A binder at this site has to cover greasy side chains while satisfying the charges right beside them. The target, a bacterial low-complexity protein (or possibly one domain of it), presents loops in which tryptophan, methionine and isoleucine sit among arginines and acidic residues.

The target sequence: MEFMLKSLQLTQNDIIKKVSQGIRSFQHMFFVKGRYCKLNLDGINFLGSNFREAFLDYCSFVKADLEMVHCNGVDARNVNFLKAKMDRARMWMASLIGCNFQEAMMRYVWAIEANFRGSSFSKADLSGSNLAGVDFSDADLTGTNLSNTDLTSARFTGARLCGTILNGAQLFGADFRGIAELSDIKIDGRTAYLKSRWDHDMEDYLAAQLSPNHA

The starting design, a 67-residue minibinder: MTLEELLEIIKTSDDPEVVEDAFQEYLQGKYTKEGIREVIKVIKENKNENLKEYKIIIKVAEMLLKS

Structure prediction before any mutation:
Amino acid sequence: MEFMLKSLQLTQNDIIKKVSQGIRSFQHMFFVKGRYCKLNLDGINFLGSNFREAFLDYCSFVKADLEMVHCNGVDARNVNFLKAKMDRARMWMASLIGCNFQEAMMRYVWAIEANFRGSSFSKADLSGSNLAGVDFSDADLTGTNLSNTDLTSARFTGARLCGTILNGAQLFGADFRGIAELSDIKIDGRTAYLKSRWDHDMEDYLAAQLSPNHA
Amino acid sequence: MTLEELLEIIKTSDDPEVVEDAFQEYLQGKYTKEGIREVIKVIKENKNENLKEYKIIIKVAEMLLKS
Repeated sequence: MEFMLKSLQLTQNDIIKKVSQGIRSFQHMFFVKGRYCKLNLDGINFLGSNFREAFLDYCSFVKADLEMVHCNGVDARNVNFLKAKMDRARMWMASLIGCNFQEAMMRYVWAIEANFRGSSFSKADLSGSNLAGVDFSDADLTGTNLSNTDLTSARFTGARLCGTILNGAQLFGADFRGIAELSDIKIDGRTAYLKSRWDHDMEDYLAAQLSPNHA
Repeated sequence: MTLEELLEIIKTSDDPEVVEDAFQEYLQGKYTKEGIREVIKVIKENKNENLKEYKIIIKVAEMLLKS
């Protein structure tokens, strides 16, 4: 009977019914390849749940618990993750275009090759995460904590990096050309920017950030 | 998860999610670029690369070889 619990798939109507009945916890549940559209799932507990390859367009997860969720290959756009708890989520090659991650907790996530084009991470905490190959094109990274991340080959065309924290980040091969705004970034002696690409006028800004006399 | 254990799972499991989870567990331990190359090889030899789960594993593995 244990394998039957692993195969239990909740449909969109199942979720709607359970939420209408006051159920607020869906820990370790299966939503694999399911289509869930325009659902209000704010504040719901999805700890450890499996969303592999699900479609989540226009859903809301404001303040939801999405810690340790399996989201590899999800296809979602315009999802609201404001203040969601997403620490240690697995998001390999997830497509999360135009999403709101403002103030989300996303520490130690595995989001290799994820597509975050046009998403907001204002004041989000992505520290310690593996973000190699991530597409941050047109993203708002204002006040975002990217400390100690792997950003190898990440793309930032059109992004806003105002007050963004990159202390200890690995930026090998990262592409910062065409940034919409760059100001007040934090880098330190541990930030590895070998082979990263920057617009020419921004190289002097970077050198000033590493100067011993910089305040 | 050792490389040898992972490769055996790739060769014997019919469930792509089991393979994906095993690969994640391998990455959380001590892995090498040589091991990552062997994973790619064994998947290509034993699996249908058109399945999305294997495409994801291979793409992630290829990115890790750049890191």

Every structure and binding effect here is computed, and none has been measured.

At the start, binder helix 2 faces target R52, R90, W92 and W110, while helix 4 runs past target M93, I112 and E113. Each variant is made from the best design so far, the incumbent, and compared with it. Mutations always refer to the binder.

## Replacing acids on both helices

For binding to the target, the combination of E20L, E53K and L64I is predicted to be highly detrimental. In the incumbent, binder E20 forms a salt bridge with target R52, hydrogen-bonds to N72 and rests against W92. Binder E53 pairs with target K33, and binder L64 touches target I112. The variant has no reliable bound structure, so lost charge pairing is only a plausible cause.

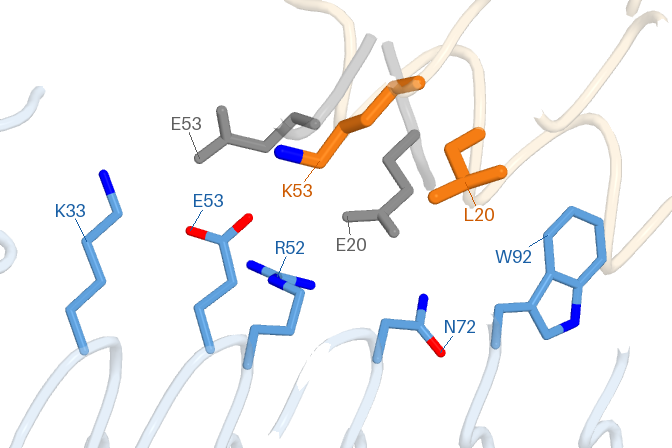
E20L and E53K near target K33, R52, E53, N72 and W92, with old side chains gray, new ones orange and target residues blue. The close-ups each come from a single predicted structure, whose polar contacts are dashed; the discussion ignores those that don't recur across predictions.

## Along the C-terminal stretch

Put simply, K55Y, K59N and S67L are expected to make this binder stick less tightly. The tyrosine gains a hydrogen bond to target E53, but the asparagine loses touch with target E113, and the leucine trades a hydrogen bond to target D150 for contact with T152. Binder E17 also loses its salt bridge to target R52. The losses apparently outweigh the gains.

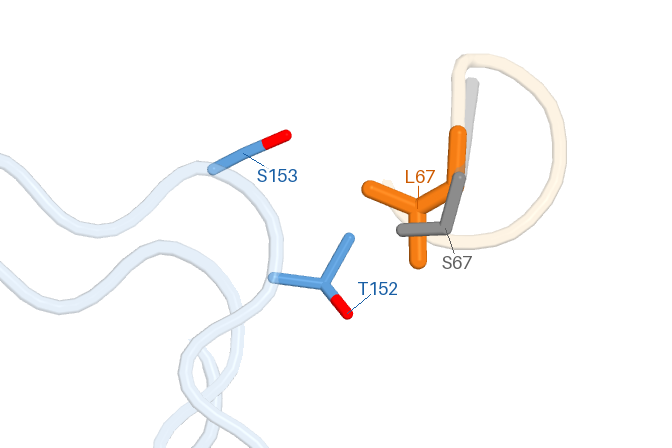
S67L beside target T152 and S153, with the old binder laid onto the new pose.

## An amide at position 20

For the E20N, K55L and S67V variant, the interface is predicted to bind far worse, and no convincing pose emerges. Asparagine lacks the charge that pairs with target R52, and valine lacks the hydroxyl to offer target D150. Either could matter, whereas binder K55 only grazes target M93 to begin with.

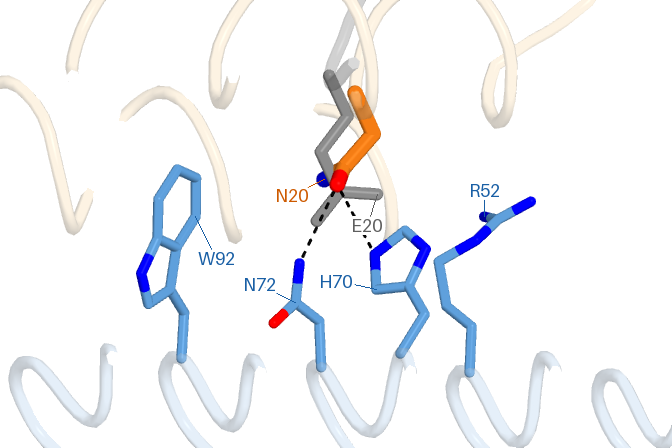
E20N with target R52, H70, N72 and W92.

## A greasier helix 2

D21L with Q28M is predicted to be strongly detrimental to binding. Binder D21 bridges target R52 and R90, while binder Q28 only brushes target R90 and W110. The variant cannot be placed with confidence, but leaving those arginines facing leucine instead of a carboxylate is a likely cost.

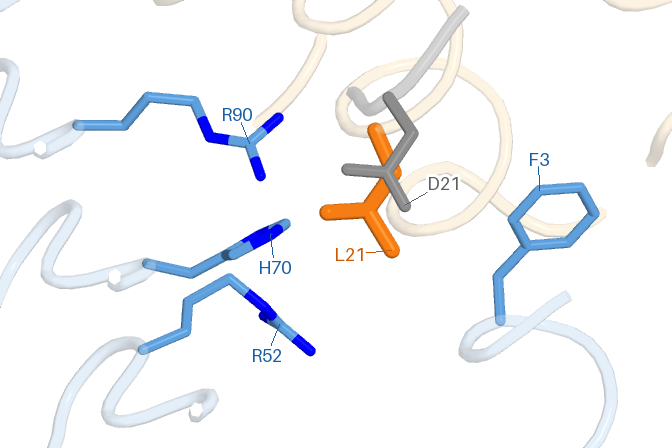
D21L with target F3, R52, H70 and R90.

## Serine and tyrosine

Together, E20S and K52Y make the modelled binder stick much less tightly. Serine is short and neutral, so it cannot replace the salt bridge to target R52. Binder K52, which lies against target E53 and hydrogen-bonds to the backbone of G73, changes too. Without a dependable pose, what tyrosine does there is unknown.

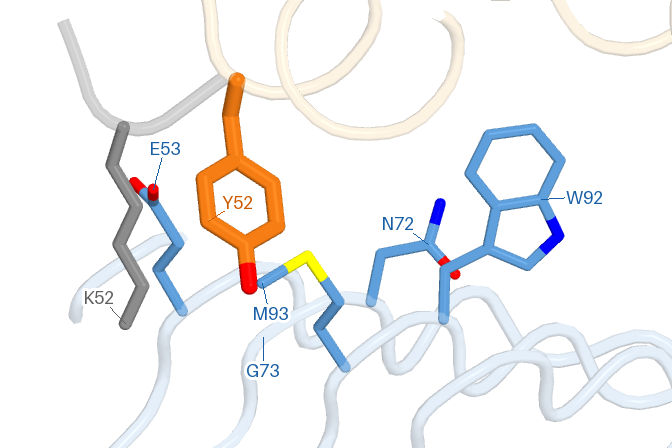
K52Y among target E53, N72, G73, W92 and M93.

## An acid at position 24

For the Q24D and S67A variant, the computed interface binds worse. The aspartate does gain a salt bridge to target R90 and a hydrogen bond to N72, but binder E20 loses its bridge to target R52, and alanine gives up the hydrogen bond to target D150. A new ion pair has to be weighed against whatever shifts around it.

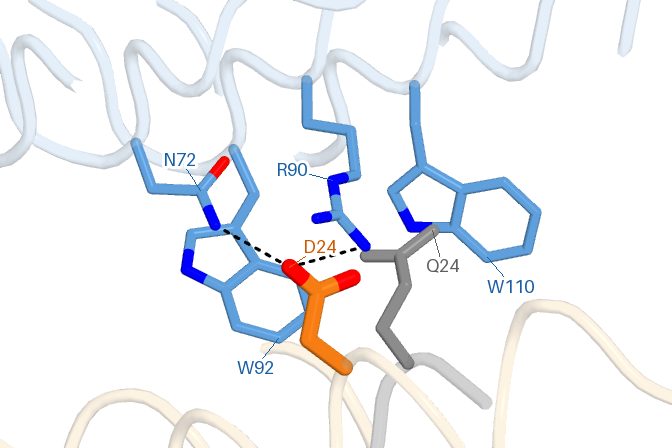
Q24D with target N72, R90, W92 and W110.

## From aromatic to aliphatic

For binding to the target, F23L is predicted to be beneficial. Leucine sits against target W92 just as phenylalanine does, while binder E17 gains a hydrogen bond to target N50 and binder Q28 settles against target W110. The smaller side chain may let helix 2 seat more comfortably. This variant becomes the incumbent.

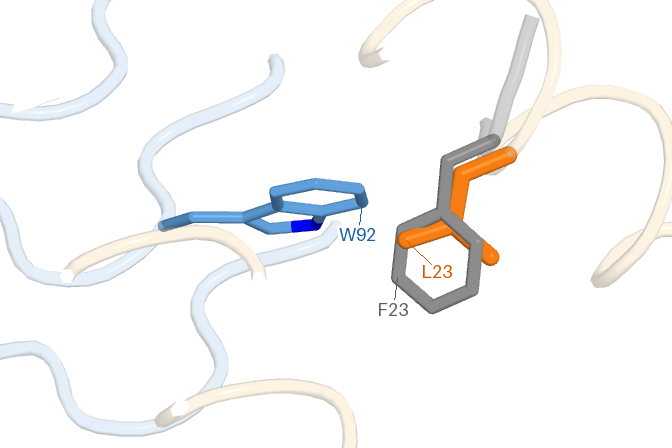
F23L beside target W92.

## Charge reversals and a ring

E20K, L27Y and K66E are expected to loosen the binder's hold greatly, and no trustworthy pose results. Lysine would put a positive charge next to target R52, and tyrosine might crowd target W92 and W110, where binder L27 fits. Binder K66 has only glancing contact in the incumbent.

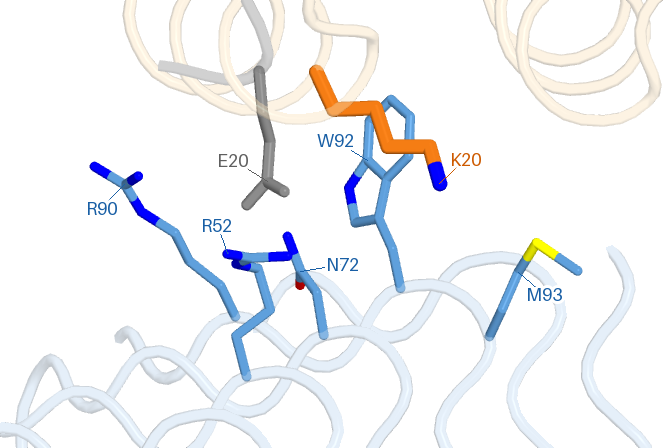
E20K with target R52, N72, R90, W92 and M93.

## Shorter side chains on helix 2

With E20T and Q28A, the interface is predicted to bind far worse. Threonine still touches target W92 but loses the salt bridge to R52 and the hydrogen bond to N72, and alanine hardly reaches target W110. This suggests that packing alone is not enough at binder position 20, though the two mutations are not tested apart.

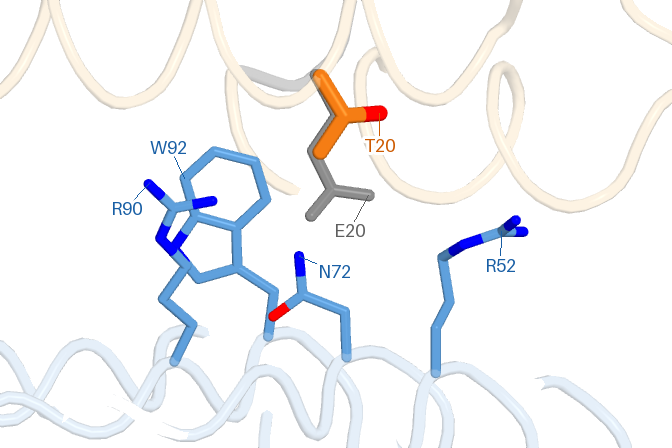
E20T with target R52, N72, R90 and W92.

## On and off the interface

The combination of L23F, A61G and E62K is computed to be highly detrimental to binding. The restored phenylalanine still meets target W92, but binder E17 loses its polar links to target N50 and R52. Binder positions 61 and 62 have no lasting target contact before or after, so any effect of theirs is probably indirect, perhaps through glycine loosening helix 4.

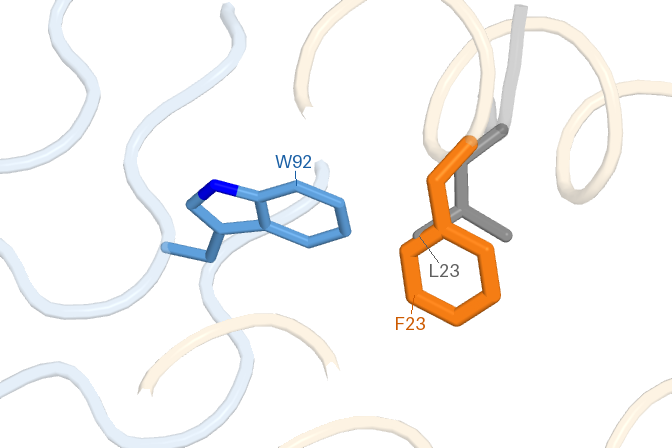
L23F beside target W92.

## A more polar helix 4

Put simply, I56R and M63T are predicted to make this binder stick more tightly. Arginine keeps isoleucine's contact with target W92 and M93 and adds a salt bridge to target E53, despite the nearby positive charge of R52. Threonine covers less surface than methionine but hydrogen-bonds to target E113.

Both side chains pair packing with a polar interaction, which may suit this mixed surface and offset losses such as the bond from binder S67 to target D150. Neither can be credited alone, and both join F23L in the incumbent.

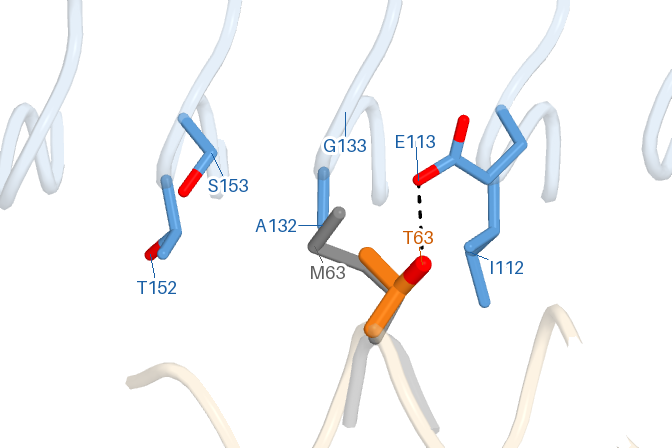
M63T with target I112, E113, A132, G133, T152 and S153.

## Proline at position 21

For the D21P variant, the modelled interface binds far worse. The salt bridges to target R52 and R90 vanish, leaving only a faint touch on R90. Proline also lacks the backbone NH that a helix uses for hydrogen bonding, so strain may add to the cost of the missing charge.

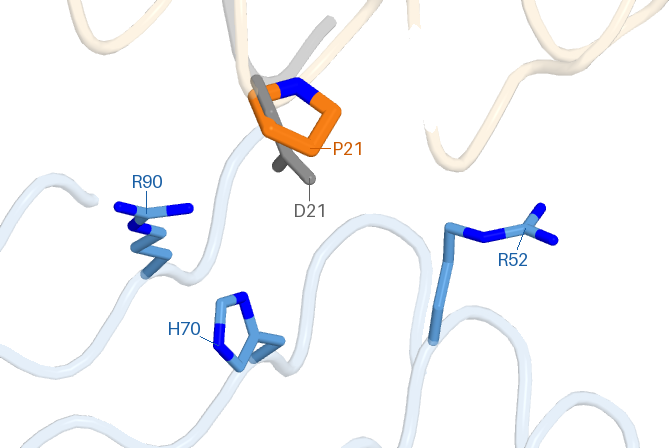
D21P with target R52, H70 and R90.

## Glutamates and a leucine

For target binding, D21E, R56L and T63E together are predicted to be very detrimental, with no well-defined complex. Leucine cannot keep the bridge to target E53, and glutamate at binder position 63 would face the like charge of target E113. D21E preserves charge, though its extra length might fit less well.

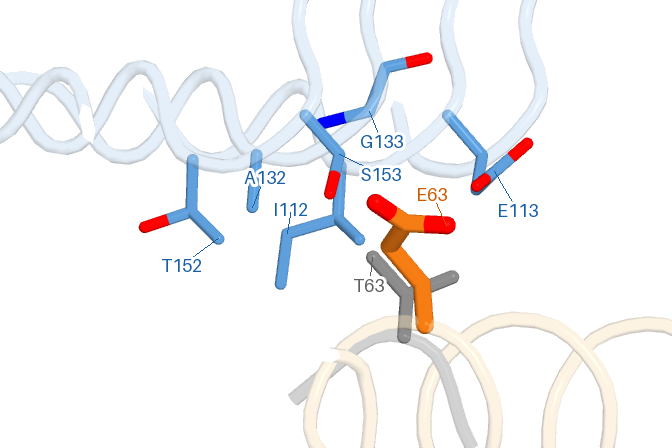
T63E among target I112, E113, A132, G133, T152 and S153.

## Uncharged side chains at 20, 56 and 63

E20Q, R56L and T63S are expected to make the binder stick far less tightly. Its placement is uncertain, but glutamine and leucine cannot form the incumbent's salt bridges to target R52 and E53, respectively. Serine keeps a hydroxyl while offering less surface to target I112 and A132.

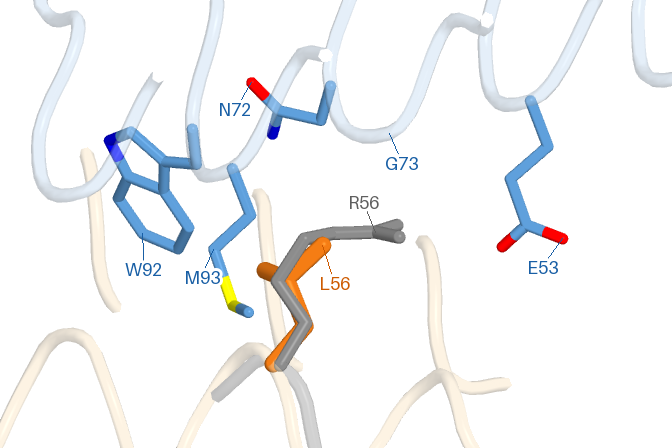
R56L with target E53, N72, G73, W92 and M93.

## Aspartate, asparagine and isoleucine

For the E20D, Q24N and R56I variant, the interface is predicted to bind worse. Aspartate keeps the hydrogen bond to target N72 but pairs with R90 instead of R52. Asparagine loses the hydrogen bond to target W92 and contact with W110, and isoleucine forfeits the bridge to target E53. The drop is milder than in the other variants that replace binder E20, possibly because an acid remains.

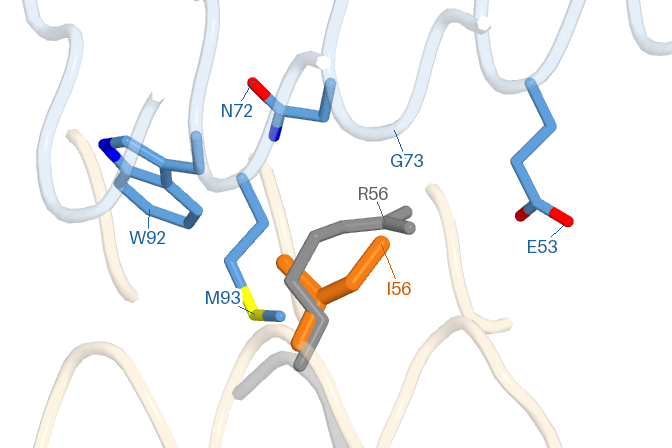
R56I with target E53, N72, G73, W92 and M93.

## Acids at 17, 28 and 48

For binding to the target, E17D, Q28E and N48D together are predicted to be beneficial. Binder D17 keeps the salt bridge to target R52, although it sits near the like charge of target E53. Binder E28 stays against target W110 and gains a bridge to R90, and binder S67 regains its hydrogen bond to target D150. Binder D48 lies in a loop with no consistent target contact. The new bridge is an appealing explanation, but no variant isolates it. All three mutations are kept.

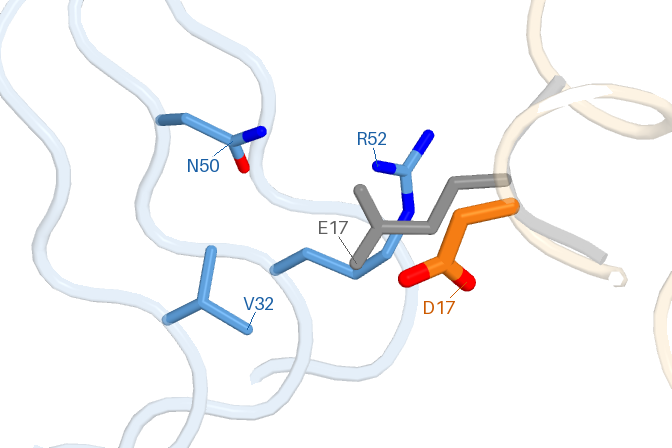
E17D with target V32, N50 and R52.

## What this target wants

The best design overall carries E17D, F23L, Q28E, N48D, I56R and M63T. It is predicted to bind far better than the start, and its interface is modelled with confidence.

Its sequence: MTLEELLEIIKTSDDPDVVEDALQEYLEGKYTKEGIREVIKVIKENKDENLKEYKRIIKVAETLLKS

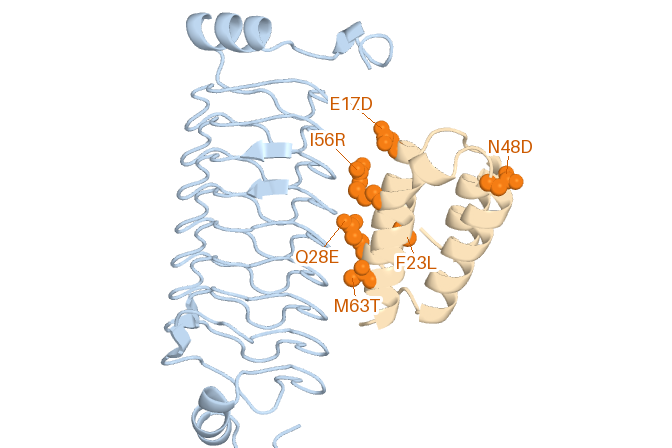
The whole final complex, with the target pale blue, the binder pale orange and side chains that differ from the start as orange spheres.

The predictions favor an acidic face on binder helix 2, with D17, E20, D21 and E28 opposite target R52 and R90. Every variant that replaces binder E20 or D21 fares worse, although only D21P is tested alone. Beside these acids, binder L23, Q24 and L27 cover the target's tryptophans, with leucine preferred over phenylalanine at position 23.

On helix 4, they favor side chains that both pack and meet a target acid: arginine at 56 for target E53, together with threonine at 63 for target E113. Binder V60 and L64 supply nonpolar contact with target I112, and the terminal serine offers a hydrogen bond to target D150.

The predictions argue against neutral or positive residues in place of the binder's central acids and against proline at position 21. More tentatively, they discourage a purely greasy side chain at 56, an acid at 63 and glycine within helix 4. The favored binder covers the nonpolar patch while giving the charges around it a partner.